Substitutions in a minibinder against System killer suppression protein

The target was the bacterial System killer suppression protein, or possibly one domain of it: MDINFATQKLTKIFNSEKLLRKEYGSENVRIIIRRMMVLRAAPTLEDVSHRPPERRHELKRARKGKFTVDLKQPYRLIFKPNHKPLPKKDDGGIDIKRVTAITILGVEDYH

The starting design was an 89-residue minibinder: MKVVSIKQALKDLKQFYIFMFEYLKKEAKNNENIDKEKVDKLLKELEVELEKFQKMDDGTSVAKIRRVLRRLRRIMFQLIKVMFENEKQ

Here is the predicted structure of the unmutated complex.
Amino acid sequence: MDINFATQKLTKIFNSEKLLRKEYGSENVRIIIRRMMVLRAAPTLEDVSHRPPERRHELKRARKGKFTVDLKQPYRLIFKPNHKPLPKKDDGGIDIKRVTAITILGVEDYH
Amino acid sequence: MKVVSIKQALKDLKQFYIFMFEYLKKEAKNNENIDKEKVDKLLKELEVELEKFQKMDDGTSVAKIRRVLRRLRRIMFQLIKVMFENEKQ
């Protein structure tokens, strides 16, 4: 998919193994790199597995419309579709078959 | 969302694919359970397309840039499958 970043700082960090390690620690750097490869290579958000290891899912409630893939627990990579308008199914949910661009928002601690 | 110039966006994307290519080369050396012949062929294909992409700039047609990016993504997806399909972390 087409990927941009919420900030220029994130763009720089995510393009350097050294900066990724400094920001998120040695344990997550290898996993972040692999998740980014999958996200870049996948034609659509549907092509990112909801099964291990990625476990792609949509967040709920106030964060509905944002998505995650797993890092080393408890961390997650958080992102959102980058479309105007958002591709919607008939039920008003996001049509992940038509999401071809995303914005990386960062890494979060998930409990 | 911040506005990023087309020139800067292209530079950042080139840097991303260089980073991924170097990472994949390193991982291929460290993984003895891969099909070396297939991985080496895919890495060579990735290198060829990356060299084409490196010569592109903000004066390159959108159609040409999109075509190279589509090929880069396809090759990288094949490499991920061959190198990491059964990896659990």
């Amino acid at each position: 998919m087409d990927i941009n970043f919420a900030t220029q700082k994130l763009t720089k960090i995510f393009n350097s193994e050294k900066l990724l390690r400094k920001e998120y620690g040695s344990e997550n750097v290898r996993i972040i790199i692999r998740r980014m490869m999958v996200l870049r290579a996948a034609p659509t958000l549907e092509d990112v597995s909801h099964r291990p290891p990625e476990r792609r899912h949509e967040l709920k409630r106030a964060r509905k419309g944002k998505f995650t893939v797993d890092l080393k627990q408890p961390y997650r990579l958080i992102f959102k579709p980058n479309h105007k308008p958002l591709p919607k199914k008939d039920d008003g949910g996001i049509d992940i078959k038509r999401v071809t661009a995303i914005t990386i928002l960062g890494v979060e601690d998930y409990h | 969302m911040k506005v990023v110039s087309i020139k800067q966006a292209l530079k950042d994307l080139k840097q991303f694919y260089i980073f991924m290519f170097e990472y994949l080369k390193k991982e291929a050396k460290n993984n003895e359970n891969i099909d070396k012949e297939k991985v080496d062929k895919l890495l060579k294909e990735l290198e060829v397309e990356l060299e084409k992409f490196q010569k592109m700039d903000d004066g390159t047609s959108v159609a040409k840039i999109r075509r190279v990016l589509r090929r880069l993504r396809r090759i990288m997806f094949q490499l991920i499958k061959v190198m990491f399909e059964n990896e659990k972390q």

All structures and binding outcomes described here were computed by a model, not measured.

Round 1 made p.Phe19Leu in the binder's first helix, where the phenylalanine lay against target Asn15, Ser16, Glu17, Leu20 and Ile33. The variant ranked higher and became the template, the best design so far and the basis for further substitutions. Leucine kept only target Asn15, Glu17 and Ile33, while binder Tyr23 gained target Arg30. A smaller hydrophobic group may have let the helix settle more comfortably.

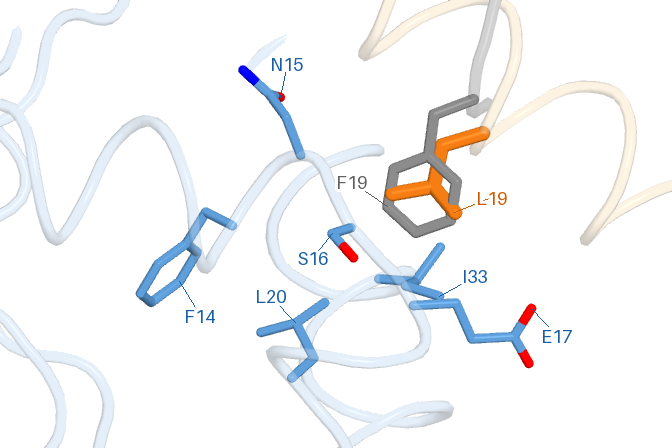
The p.Phe19Leu site beside target Asn15, Glu17 and Ile33, with the old side chain gray, the new one orange and target residues blue. In every panel, a dashed line is a polar contact in that particular model; the text follows the consensus of the predictions, so the two can differ.

Round 2 tested p.Arg73Ile in the third helix, where arginine formed a salt bridge with target Asp2 and touched target Ala41. It ranked lower and was discarded. Isoleucine still reached the alanine but could not pair with the aspartate, which probably explained the drop.

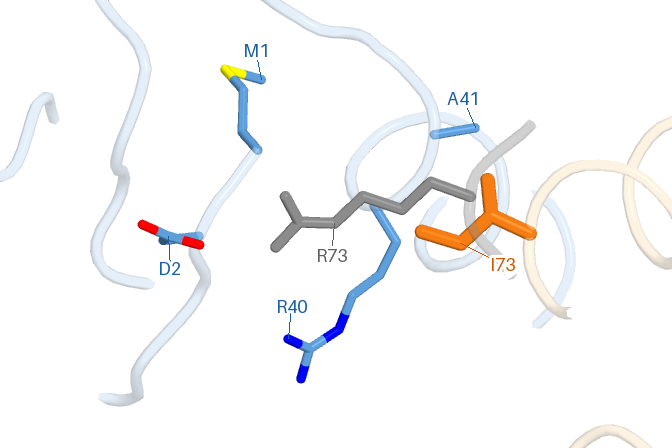
The p.Arg73Ile site with target Asp2, Arg40 and Ala41.

Round 3 introduced p.Arg67Ala, replacing a third-helix arginine with no lasting hold on the target. The ranking was essentially unchanged, and the template stayed. Alanine made no contact either, so this arginine, unlike binder Arg73, appeared dispensable.

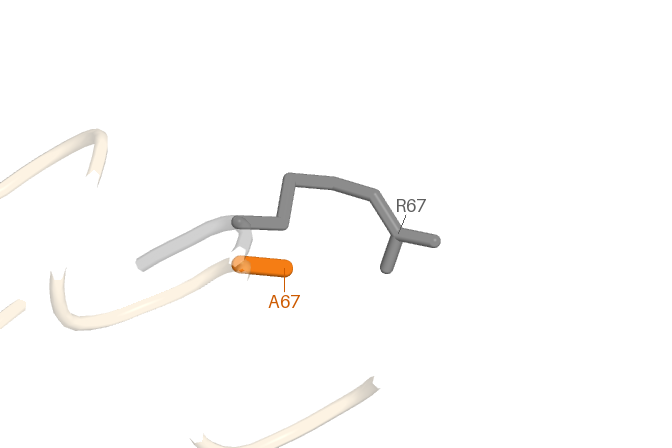
The p.Arg67Ala site, with no target residue close enough to draw.

Round 4 combined p.Phe77His and p.Glu87Asp. Binder Phe77, in the third helix, rested on target Ala41, and binder Glu87, in the loop beyond, paired with target Arg34. Together they ranked higher, and both entered the template. Histidine only grazed the alanine, while aspartate kept the salt bridge. A shorter acid might hold that pair with less flexibility, but this round alone could not divide the credit.

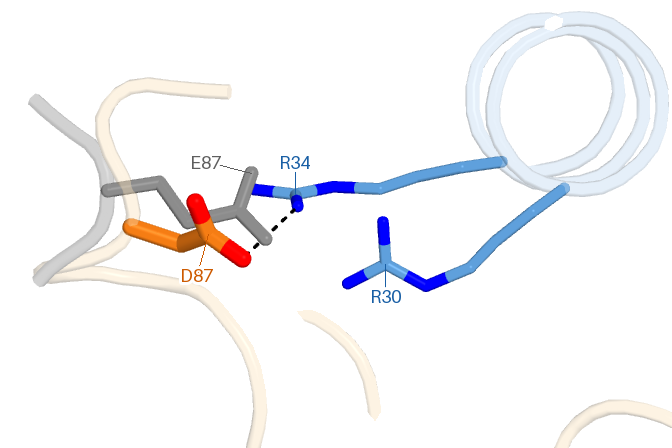
The p.Glu87Asp site with target Arg30 and Arg34.

In round 5, p.Met20Tyr replaced a first-helix methionine that touched only target Met37. This design ranked higher and was carried forward. Tyrosine spread across target Ile33, Met36, Met37 and Arg40 and hydrogen-bonded to that arginine. Binder Phe16 meanwhile left the two methionines and gained target Phe5, Thr11 and Phe14. The tyrosine ring probably covered the hydrophobic patch better, with its hydroxyl suited to the polar edge.

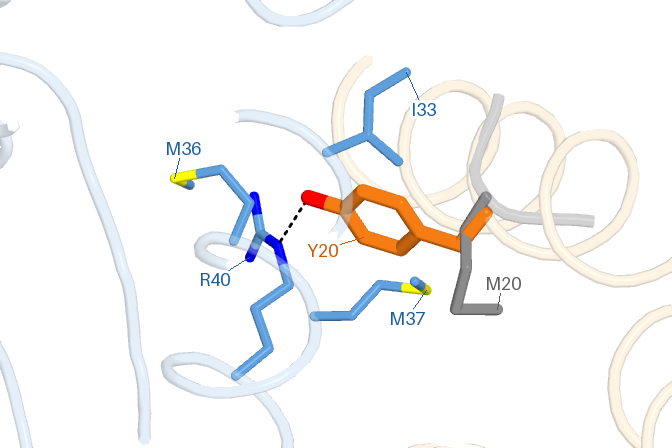
The p.Met20Tyr site with target Ile33, Met36, Met37 and Arg40.

Round 6 tried p.Leu19Arg at the leucine contacting target Asn15, Glu17 and Ile33. It ranked far lower and was dropped. Arginine still touched target Ile33 and hydrogen-bonded to the backbone of target Phe14 and Asn15, but binder Asp12 and Phe16 lost their backbone hydrogen bonds to that asparagine. Binder Lys26 also came near the like-charged target Arg30. The long, charged side chain seemed to disturb its neighbours more than its new bonds could repay.

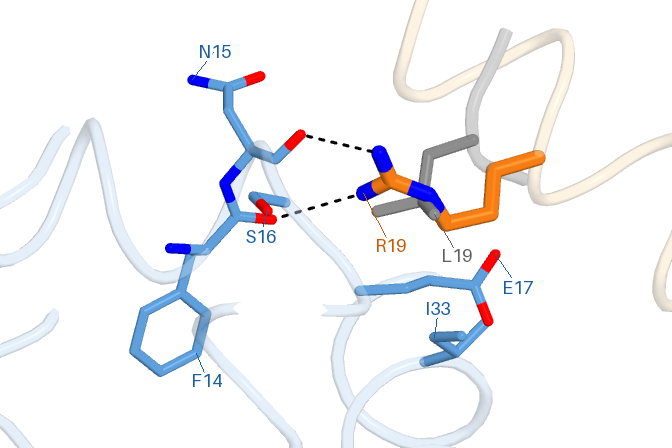
The p.Leu19Arg site with target Phe14, Asn15, Glu17 and Ile33.

Round 7 paired p.Lys2Arg with p.Leu13Phe. Binder Lys2, in the opening loop, had no stable target contact, and first-helix Leu13 just brushed target Arg40. The pair ranked lower, so neither was kept. The new residues engaged the target no more than the old. Binder Asp12 lost its backbone hydrogen bond to target Asn15, but the contacts offered no clear explanation.

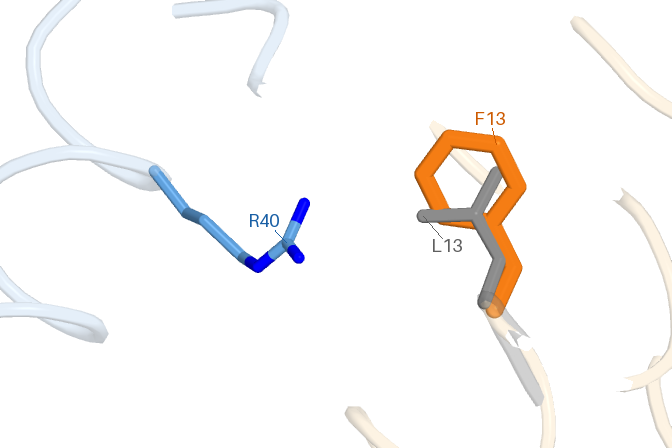
The p.Leu13Phe site with target Arg40.

Round 8 made p.Leu24Ala and p.Glu27Asp in the first helix, where the leucine touched target Met37 and the glutamate paired with target Arg30. The result ranked level with the template, which was retained. Alanine nearly lost the methionine, and aspartate switched its salt bridge to target Arg34. Either both changes were tolerated or their effects cancelled.

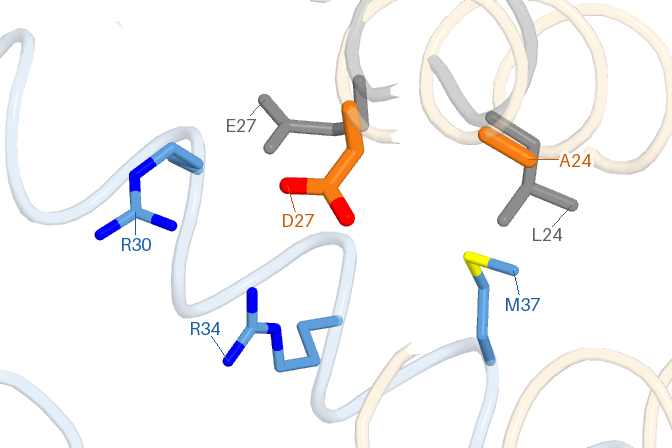
The p.Glu27Asp and p.Leu24Ala sites with target Arg30, Arg34 and Met37.

Round 9 applied p.His77Phe, restoring the original residue where histidine skimmed target Ala41. The ranking hardly moved, and histidine stayed. Phenylalanine regained the fuller alanine contact without apparent benefit. This pointed to p.Glu87Asp as the likelier source of the gain in round 4, although the template had since changed.

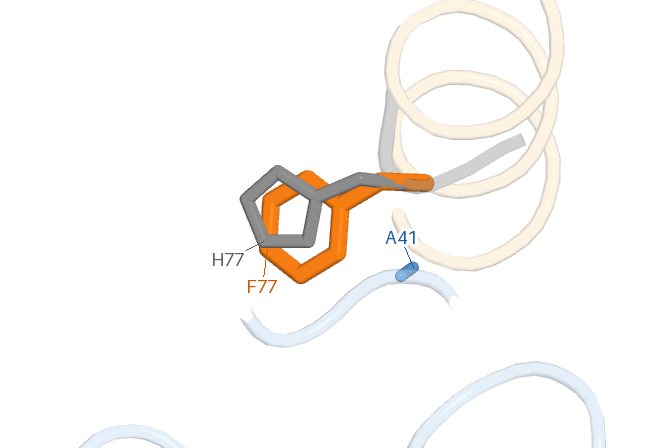
The p.His77Phe site with target Ala41.

Round 10 joined p.Met1Gln and p.Phe16Arg. The binder's terminal Met1 touched target Asn4, while first-helix Phe16 contacted target Phe5, Thr11, Phe14, Asn15 and Arg40. The variant ranked about the same and was not adopted. Glutamine hydrogen-bonded to target Lys84, and arginine to target Asn15 and the backbone of target Ile3. Binder Tyr17 gained a hydrogen bond to target Arg40 as binder Tyr20 lost its own. Polar contacts may have compensated for the missing ring.

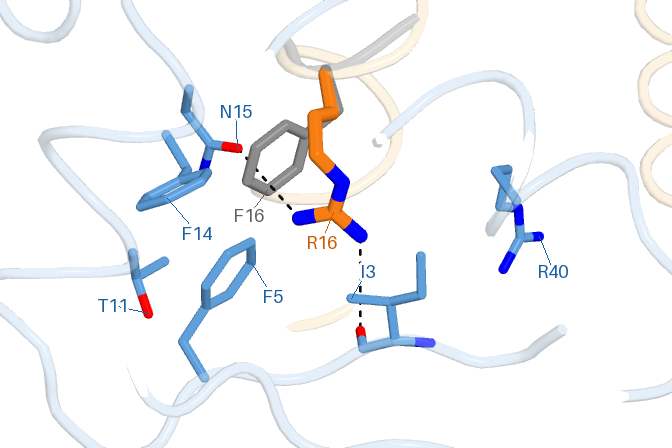
The p.Phe16Arg site with target Ile3, Phe5, Asn15 and Arg40.

Round 11 took p.Met1Gln alone, again removing the methionine beside target Asn4. It tied with the template and was set aside. This time glutamine found no consistent partner, suggesting that the terminus mattered little and that p.Phe16Arg had also been roughly neutral.

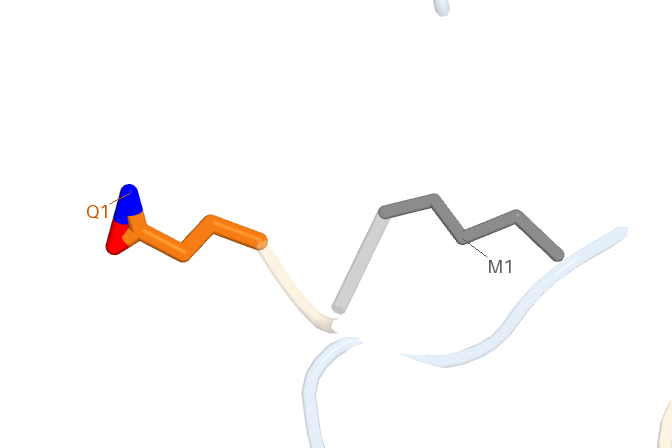
The p.Met1Gln site, with the old binder laid onto the new pose and no target residue close enough to draw.

Round 12 brought together p.Phe16Tyr and p.Tyr23Leu. Binder Phe16 lay between target Phe5, Phe14 and Arg40, among others, while Tyr23, further along the helix, covered target Arg30, Ile33 and Met37 and hydrogen-bonded to target Arg34. The design ranked far lower and was abandoned. The model could not place it reliably on the target, so no new contacts could be read. The added hydroxyl at 16, the lost ring at 23, or both could have been responsible.

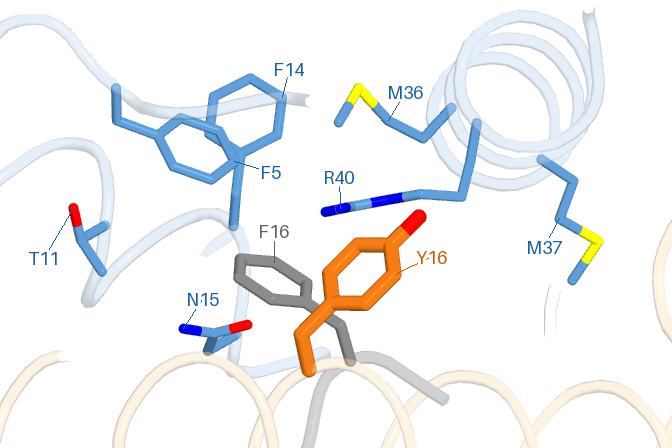
The p.Phe16Tyr site with target Phe5, Phe14, Asn15 and Arg40.

Round 13 examined p.Leu19Ile, where leucine met target Asn15, Glu17 and Ile33. It ranked lower, leaving leucine in place. Isoleucine lost the glutamate contact, and binder Phe16 lost target Thr11. Because these isomers differ only in branching, shape probably mattered here as well as hydrophobicity. Isoleucine also favors helices somewhat less.

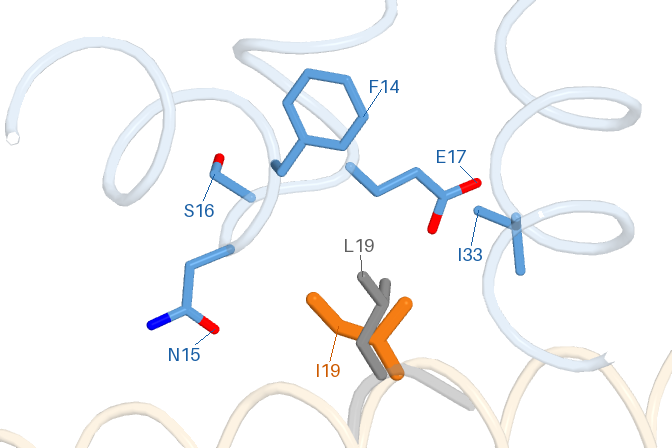
The p.Leu19Ile site with target Asn15, Glu17 and Ile33.

Round 14 coupled p.Asp12Leu with p.Gln89Lys. First-helix Asp12 touched target Thr11 and made a backbone hydrogen bond to target Asn15, while the binder's terminal Gln89 lightly met target Arg30, Arg35 and Pro53. The combination ranked far lower and was rejected. Leucine kept the threonine contact without the hydrogen bond, and lysine held nothing steadily. That bond had also vanished in neutral rounds, so it was an incomplete explanation. A positive charge near the target's arginines may have contributed.

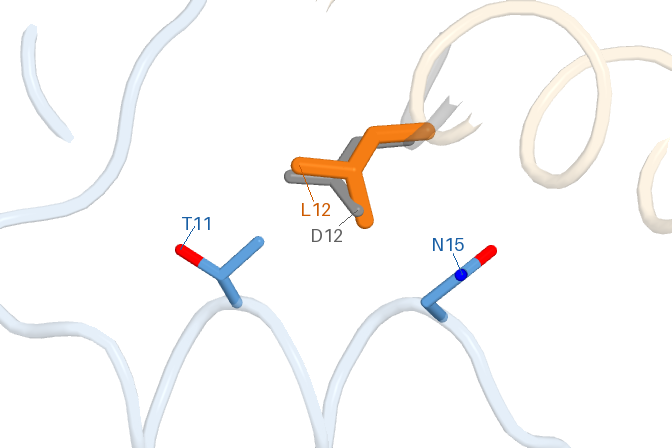
The p.Asp12Leu site with target Thr11 and Asn15.

Round 15 made p.Phe16Gln and p.Tyr23Phe, replacing the ring beside target Phe5, Phe14 and Asn15 and the tyrosine hydrogen-bonded to target Arg34. This pair ranked higher and became the template. Glutamine hydrogen-bonded to target Asn15 and the backbone of target Phe14, while phenylalanine lay across target Arg30, Ile33, Arg34 and Met37. Binder Arg73 also gained a hydrogen bond to the backbone of target Met1. Neither substitution was isolated, but the result suggested that position 16 could use a polar group and position 23 could do without its hydroxyl.

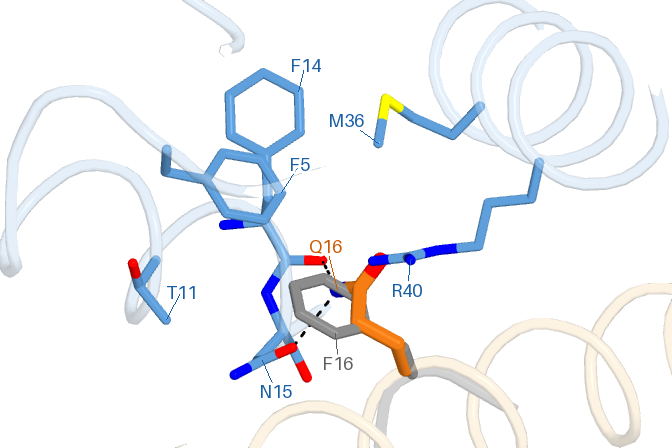
The p.Phe16Gln site with target Phe14, Asn15 and Arg40.

Round 16 tested p.Asp12Glu with p.Arg73Tyr. Binder Asp12 touched target Thr11, and binder Arg73 bonded to target Met1 and Asp2 while lying against the like-charged target Arg40. The ranking fell far lower, and the template stood. Glutamate kept the threonine contact, but tyrosine retained only target Arg40. Losing the salt bridge probably hurt, as in round 2, though the longer acid at 12 may have shared the blame.

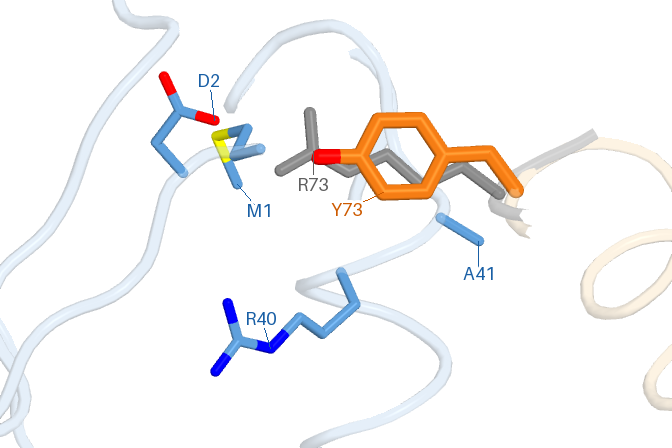
The p.Arg73Tyr site with target Met1, Asp2 and Arg40.

Round 17 introduced p.Val4Ile in the opening loop, where valine made glancing contact with target Gln8. The variant ranked no differently to speak of, and valine remained. Isoleucine's contact was equally faint, as might be expected at the fringe of an interface.

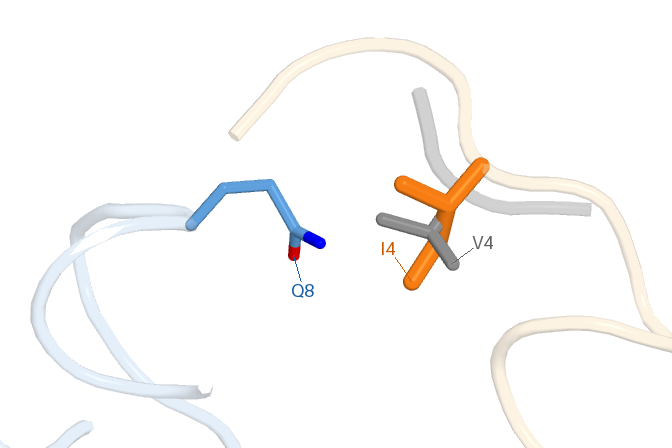
The p.Val4Ile site with target Gln8.

The best design overall came from round 15. It ranked far higher than the start, had a confidently predicted interface, and carried p.Phe16Gln, p.Phe19Leu, p.Met20Tyr, p.Tyr23Phe, p.Phe77His and p.Glu87Asp.

Its sequence was: MKVVSIKQALKDLKQQYILYFEFLKKEAKNNENIDKEKVDKLLKELEVELEKFQKMDDGTSVAKIRRVLRRLRRIMHQLIKVMFENDKQ

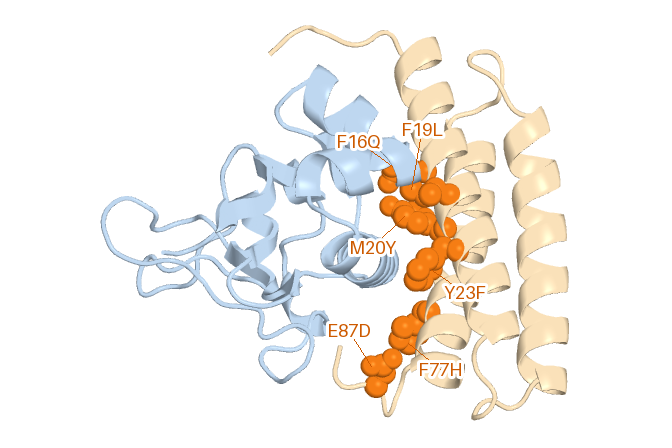
The whole final complex, with the target pale blue, the binder pale orange and side chains that differ from the start as orange spheres.

For this target, the predictions favored hydrophobic cover over target Ile33 and Met37. Binder Tyr20 and Phe23 supplied it, supported at the methionine by binder Leu24, Met76 and Ile80, and the tyrosine added a hydrogen bond to target Arg40. Near target Asn15, they preferred leucine at binder position 19 over phenylalanine, isoleucine and especially arginine. Glutamine at 16 was favored in combination with Phe23.

Around that centre, the predictions favored complementary charges: binder Arg73 facing target Asp2, and binder Glu27 and Asp87 facing target Arg30 and Arg34. Binder Lys26 also paired with target Glu17, though it was never varied. The changes to avoid were uncharged replacements for Arg73, p.Phe16Tyr together with p.Tyr23Leu, and p.Lys2Arg together with p.Leu13Phe. Asp12 seemed safest left alone, although it was only changed in pairs. The substitutions tried singly at binder positions 1, 4, 67 and 77 made little difference to predicted binding.